# Binding a helical surface that mixes charge and grease

How do you grip a surface where oily side chains sit among acids and amides? A binder has to cover the nonpolar parts without stranding polar groups that would otherwise have water for a partner. That is the problem posed by our target, a nucleotide modification associated domain-containing protein.

Target sequence: MTKIQKHLDICEQLTLMYINKNADYGDSFGDTFNKLGMISAVTRITDKTNRLQSLCVNQQKVKDESIKDTLMDLANYAIMTLIELDSVEE

Starting minibinder, 84 residues: NSAASGTPGGRRRRAALDAELHRILREIERRIKSASIADAEEFIAISREVLELAGDNEELRTAANILLRRASRKLEELREAARQ

A model of the two together, with the target as the first chain:
Amino acid sequence: MTKIQKHLDICEQLTLMYINKNADYGDSFGDTFNKLGMISAVTRITDKTNRLQSLCVNQQKVKDESIKDTLMDLANYAIMTLIELDSVEE
Amino acid sequence: NSAASGTPGGRRRRAALDAELHRILREIERRIKSASIADAEEFIAISREVLELAGDNEELRTAANILLRRASRKLEELREAARQ
Repeated sequence: MTKIQKHLDICEQLTLMYINKNADYGDSFGDTFNKLGMISAVTRITDKTNRLQSLCVNQQKVKDESIKDTLMDLANYAIMTLIELDSVEE
Repeated sequence: NSAASGTPGGRRRRAALDAELHRILREIERRIKSASIADAEEFIAISREVLELAGDNEELRTAANILLRRASRKLEELREAARQ
């Protein structure tokens, strides 16, 4: 599988994750963004960055799946932020 | 004259169906990485059935279409491997 195909595959997984979280929790990200703006998005992104740093420091407890899950959450927060910014743009 | 989908009972039934369809698609997503040829064929059929039952639910239709494509690719990969 080429890197282009792997990139597309990851994007599909991000979409499924987003749909599954919305089914479980509703659009809590969008609701919070509407009330607080960019600071709410930055807070969630910072949380995931801090988790990645923690996972790097705790080598014996790190699993590849934990790093991948954190990166997937981070990527989706970035995409969801772009979606909210596009909604407020005329 | 609209004894339509807007009734309280109809809305609860629609919501319960949607939740069940989401659970079915999550099960497919969980199993697809280790699927056999028979599993992949089943997942294709189920994903198509979910797509038909989803109605106007964009999230369900999007998830079902993604899983249909992923199951189809898995099947092709497994068939190619079996030829070698």

The binder's first helix initially meets the target's L16, N20, A23 and D24. Its third helix covers the target's T15, L16 and I19 and offers arginines to D9 and E12. Every structure and binding effect here comes from computation, not experiment.

## Design 1: E29Q, T62V, E76A

Together, these replacements are predicted to strengthen binding. Q29 keeps the glutamate's contact with the target's L16 and its hydrogen bond to N20. V62 trades a hydroxyl for a methyl beside the target's I19, plausibly a better nonpolar match, and the binder's E59 now reaches I19 too. Position 76 has no lasting contact either way. Credit can't be divided here, and all three carry forward as the running best.

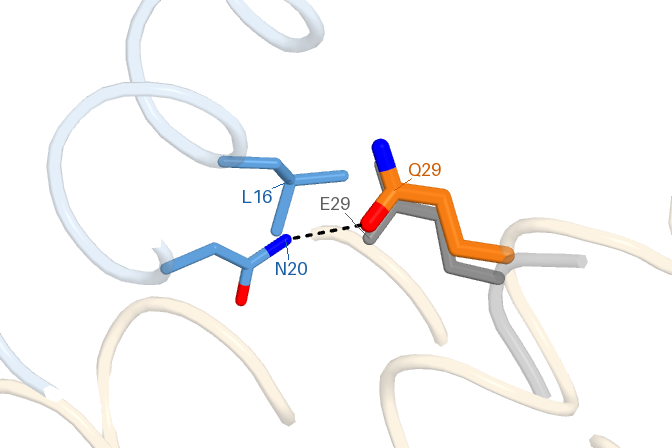
E29Q with the target's L16 and N20, showing the old side chain in gray, the new in orange and target residues in blue. Each close-up shows one of several predicted models, with close polar atoms joined by dashes; the description keeps to bonds found in a majority of the models.

## Design 2: H22T, R26S

If H22T and R26S were made, binding would probably be badly compromised. H22 rests against the target's A23, while R26 hydrogen-bonds to the backbone of N20 and forms a salt bridge with D24. The shorter replacements lose all of this, apparently for lack of reach, and the binder's A63 leaves I19.

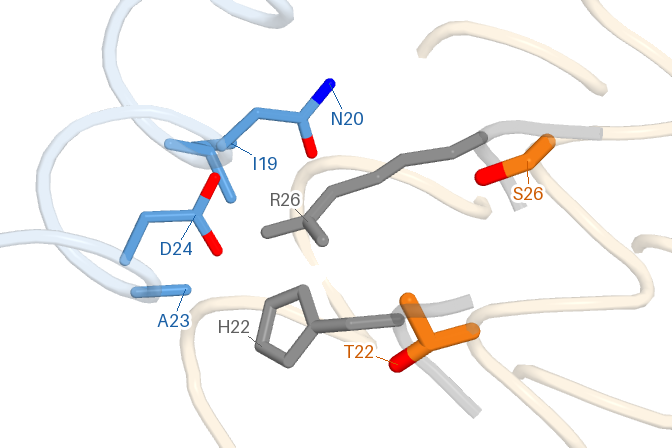
R26S and H22T with the target's I19, N20, A23 and D24.

## Design 3: I66E, L67V

This pair is predicted to strongly disfavor binding. I66 nestles among the target's E12, T15 and L16, with L67 also against L16. The variant has no reliable modelled placement. A likely problem is putting an acid beside E12 while shrinking the nonpolar cover over L16.

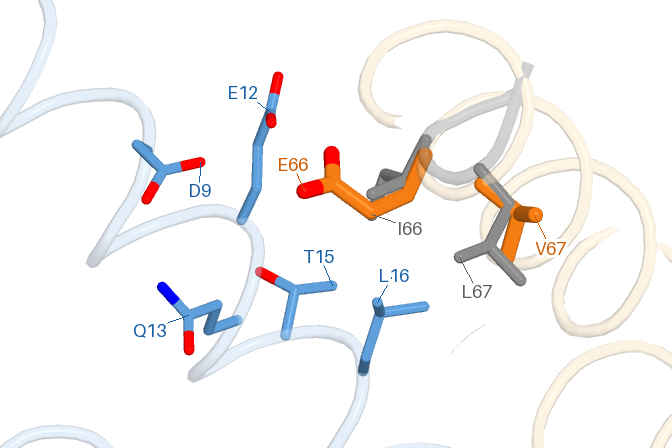
I66E and L67V overlaid on the earlier pose, with the target's E12, T15 and L16.

## Design 4: H22F, E59I

If H22F and E59I are made, binding is likely to be much poorer. F22 gives up the target's A23 and only grazes I19, while I59 keeps the glutamate's contact with I19. The binder's R26 loses its hydrogen bond and salt bridge, and V62 loses I19, so the disturbance seems to spread beyond the replaced residues.

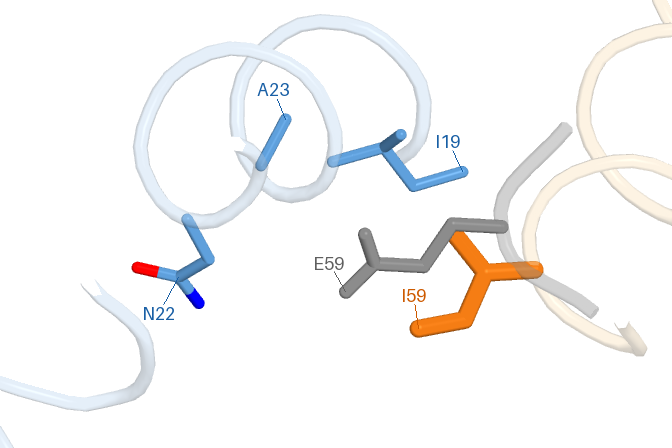
E59I with the target's I19, N22 and A23.

## Design 5: A63F, I66H

In this variant, the predicted bond with the target is far weaker than in the running best. Rings replace a methyl against the target's I19 and a branched hydrocarbon against L16, and no convincing complex emerges. Crowding is a plausible cause, though either replacement could be responsible.

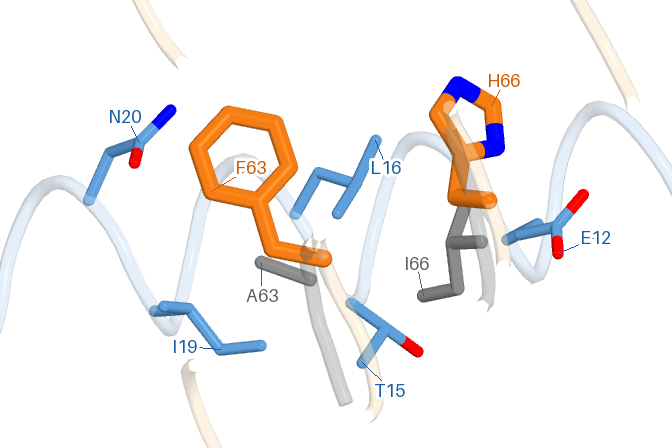
I66H and A63F with the target's E12, T15, L16, I19 and N20.

## Design 6: R70W

R70W is predicted to strengthen binding. The arginine forms salt bridges with the target's D9 and E12. Tryptophan instead lies across E12, Q13 and L16 and hydrogen-bonds to E12, while the binder's R73 releases E12 but holds D9. Indole seems to suit this boundary, offering a broad face for the leucine and an NH for the acid. This becomes the running best.

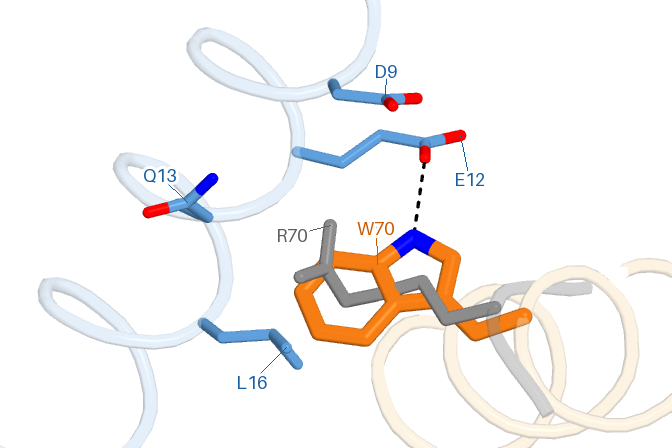
R70W with the target's D9, E12, Q13 and L16.

## Design 7: I66K, L67F

If these replacements were made, binding would probably be severely compromised. I66 sits against the target's E12, T15 and L16, and L67 now only brushes L16. With lysine and phenylalanine there, the binder finds no dependable position. Any attraction between lysine and E12 appears insufficient to offset the altered packing.

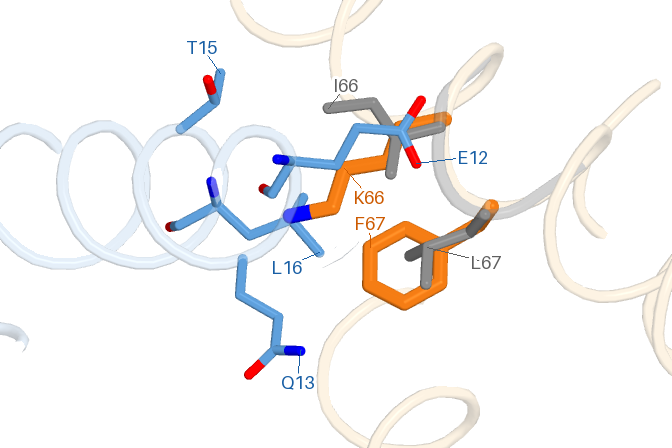
I66K and L67F overlaid on the earlier pose, with the target's E12, Q13, T15 and L16.

## Design 8: L67Y

L67Y is expected to disfavor binding. Tyrosine makes fuller contact with the target's L16 than leucine does, but the binder's Q29 loses L16 and A63 loses I19. The larger ring may win its own contact by displacing its neighbors.

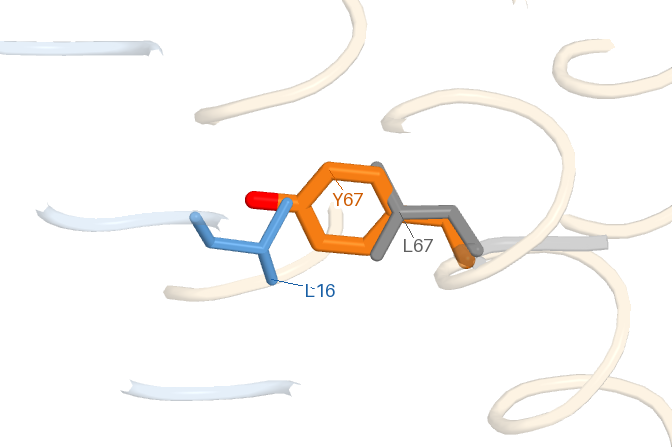
L67Y with the target's L16.

## Design 9: E59S, R69F, R73Y

If these three are made, binding is likely to be far poorer. The salt bridges from R69 to the target's E12 and from R73 to D9 vanish, leaving F69 skimming E12 and Y73 against M1. S59 scarcely reaches I19, and the binder's R26 loses a hydrogen bond to N20. Unlike in design 6, the rings find little to make up for the lost charge pairing.

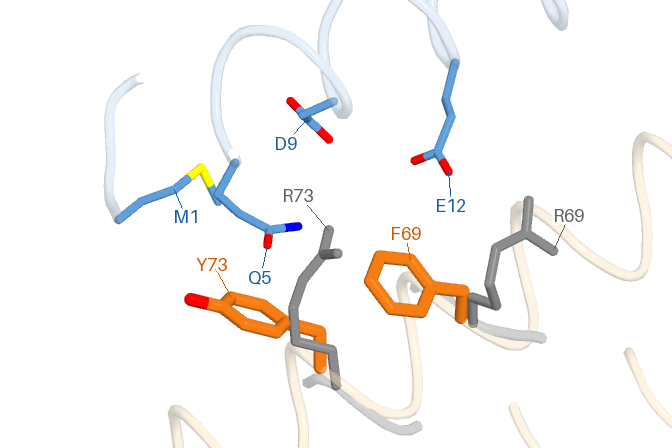
R73Y and R69F with the target's M1, Q5, D9 and E12.

## Design 10: A63V

In the A63V variant, the modelled bond is weaker than in the running best. Valine touches the target's L16 as well as I19, yet the binder's H22 leaves A23 and R26 loses a hydrogen bond to N20. The extra bulk may nudge the first helix out of place.

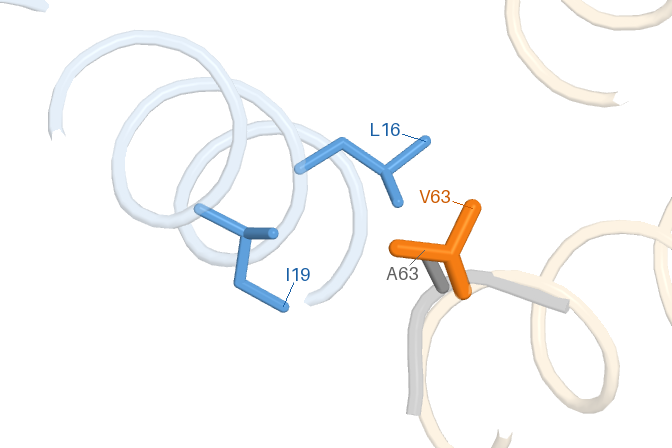
A63V with the target's L16 and I19.

## Design 11: A63S, I66L

This pair is predicted to weaken binding. L66 meets the same target residues as isoleucine, but polar S63 makes only glancing contact with L16 and I19, where alanine sits against I19. The binder's R73 regains E12, while H22 loses A23 and both R26 and W70 lose hydrogen bonds. Even modest changes here seem to shift the whole interface.

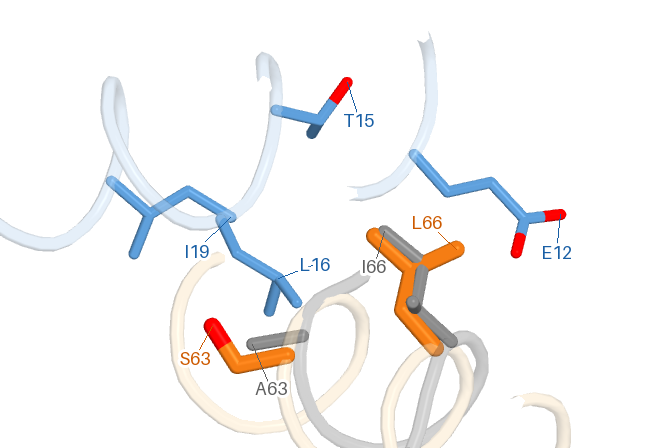
I66L and A63S with the target's E12, T15, L16 and I19.

## Design 12: Q29E

If Q29E were made, binding would probably be almost untouched. The restored glutamate stays against the target's L16 but lacks the hydrogen bond to N20. That bond thus seems to matter little, hinting that design 1 owes more to its other replacements. The running best keeps Q29.

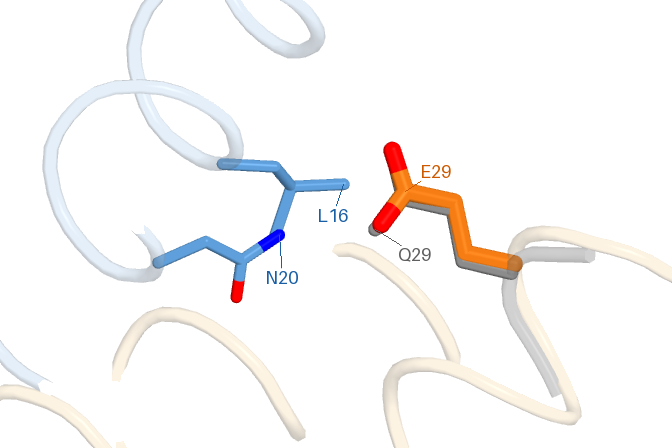
Q29E with the target's L16 and N20.

## Design 13: V62I, R73E

These replacements are expected to disfavor binding. I62 still meets the target's I19, although the binder's E59 no longer does. E73 forfeits the salt bridge to D9 and brings negative charge near an acidic patch, a likely cost that can't be separated from the effect of V62I.

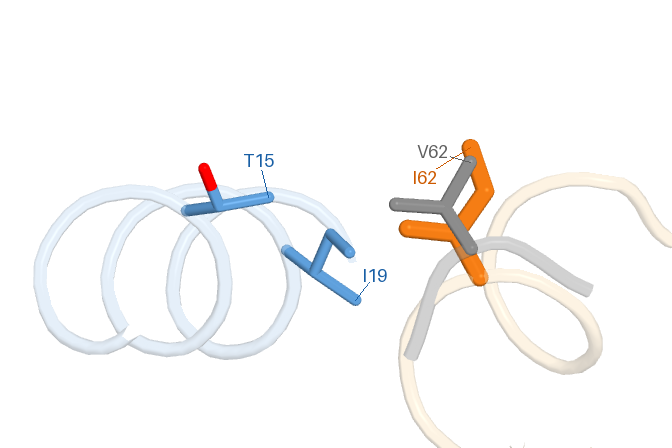
V62I with the target's T15 and I19.

## Design 14: E59M, E80A

If E59M and E80A are made, binding is likely to be better. Where glutamate touches only the target's I19, flexible, nonpolar methionine extends along Y18, I19 and N22. Position 80 has no persistent contact before or after, though removing an acid could help near an acidic target. The wider packing is suggestive but isn't tested alone, and both replacements join the running best.

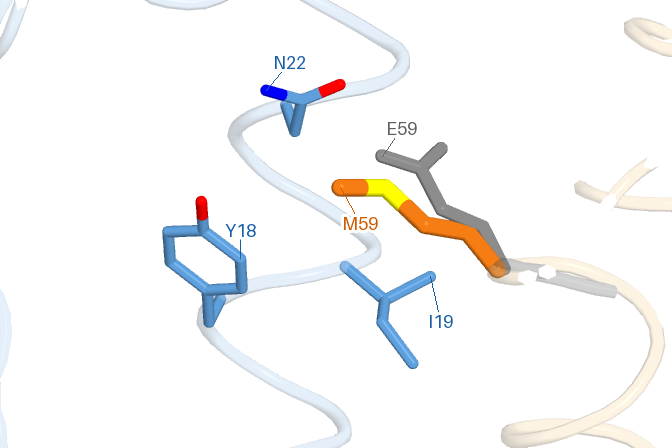
E59M with the target's Y18, I19 and N22.

## Design 15: I66E, W70L

In this variant, the computed bond is far weaker than in the running best, and its placement is uncertain. Glutamate again replaces the isoleucine beside the target's E12, T15 and L16. Leucine can neither donate tryptophan's hydrogen bond to E12 nor match its broad face, so both replacements plausibly hurt.

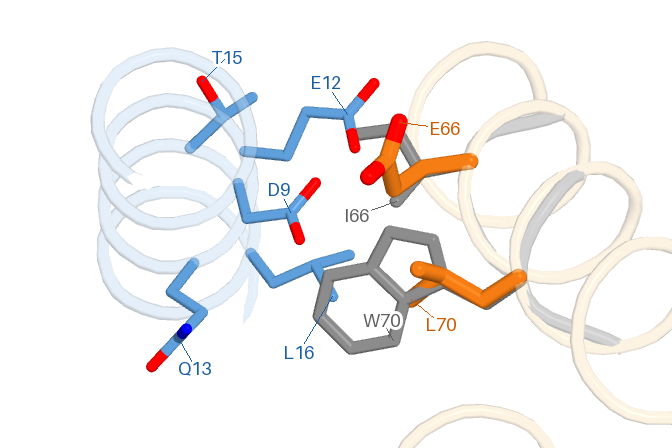
W70L and I66E overlaid on the earlier pose, with the target's E12, Q13, T15 and L16.

## Design 16: H22N, A63L, R69E

This trio is predicted to weaken binding sharply, leaving no trustworthy arrangement to inspect. It replaces the histidine at the target's A23, enlarges the residue against I19, and turns the partner of E12 into another acid. Crowding and repulsion are both reasonable suspects.

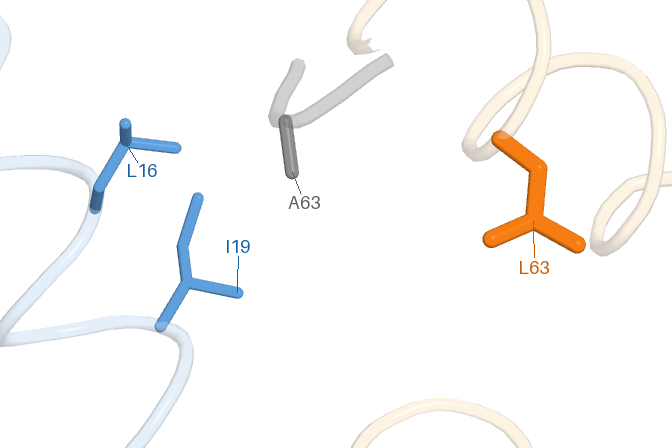
A63L overlaid on the earlier pose, with the target's L16 and I19.

## Design 17: I66F

If I66F were made, binding would probably be greatly compromised. Phenylalanine touches the target's E12, T15 and L16 just as isoleucine does, so the contacts don't explain the drop. Shape may matter here as much as hydrophobicity.

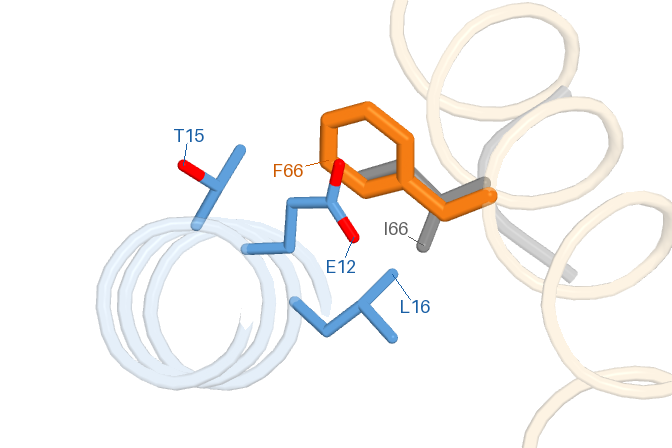
I66F with the target's E12, T15 and L16.

## What the target wants

The overall best is design 14, which carries E29Q, E59M, T62V, R70W, E76A and E80A. It is predicted to bind far better than the start, with a confidently modelled interface.

Final sequence: NSAASGTPGGRRRRAALDAELHRILREIQRRIKSASIADAEEFIAISREVLELAGDNEMLRVAANILLRWASRKLAELRAAARQ

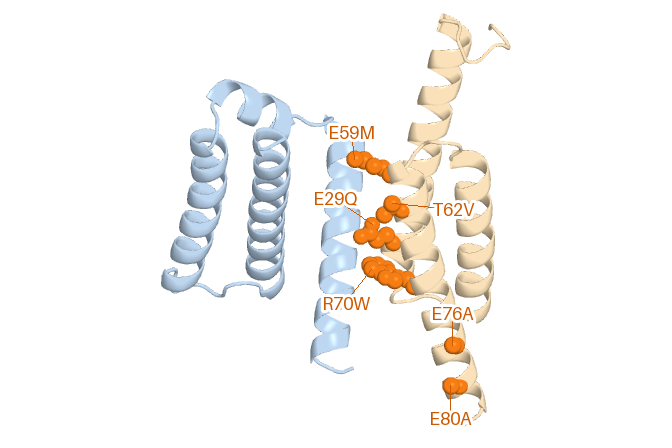
The final complex, with the target pale blue, the binder pale orange and side chains that differ from the start as orange spheres.

The predictions favor a closely fitted nonpolar core over the target's L16 and I19, built from the binder's V62, small A63, branched I66 and L67. At its ends, they favor a flexible methionine at 59 along the target's Y18 and N22, and a tryptophan at 70 that covers L16 while hydrogen-bonding to E12.

Around that core, the best predicted designs keep the binder's H22 against the target's A23, and arginines at 26, 69 and 73 paired with D24, E12 and D9 respectively, although those four positions are only changed in combinations. Position 29 accepts glutamine or glutamate.

The predictions argue against extra bulk at binder positions 63 and 67, acids facing the target's D9 and E12, and replacing I66, since every variant that does so fares worse.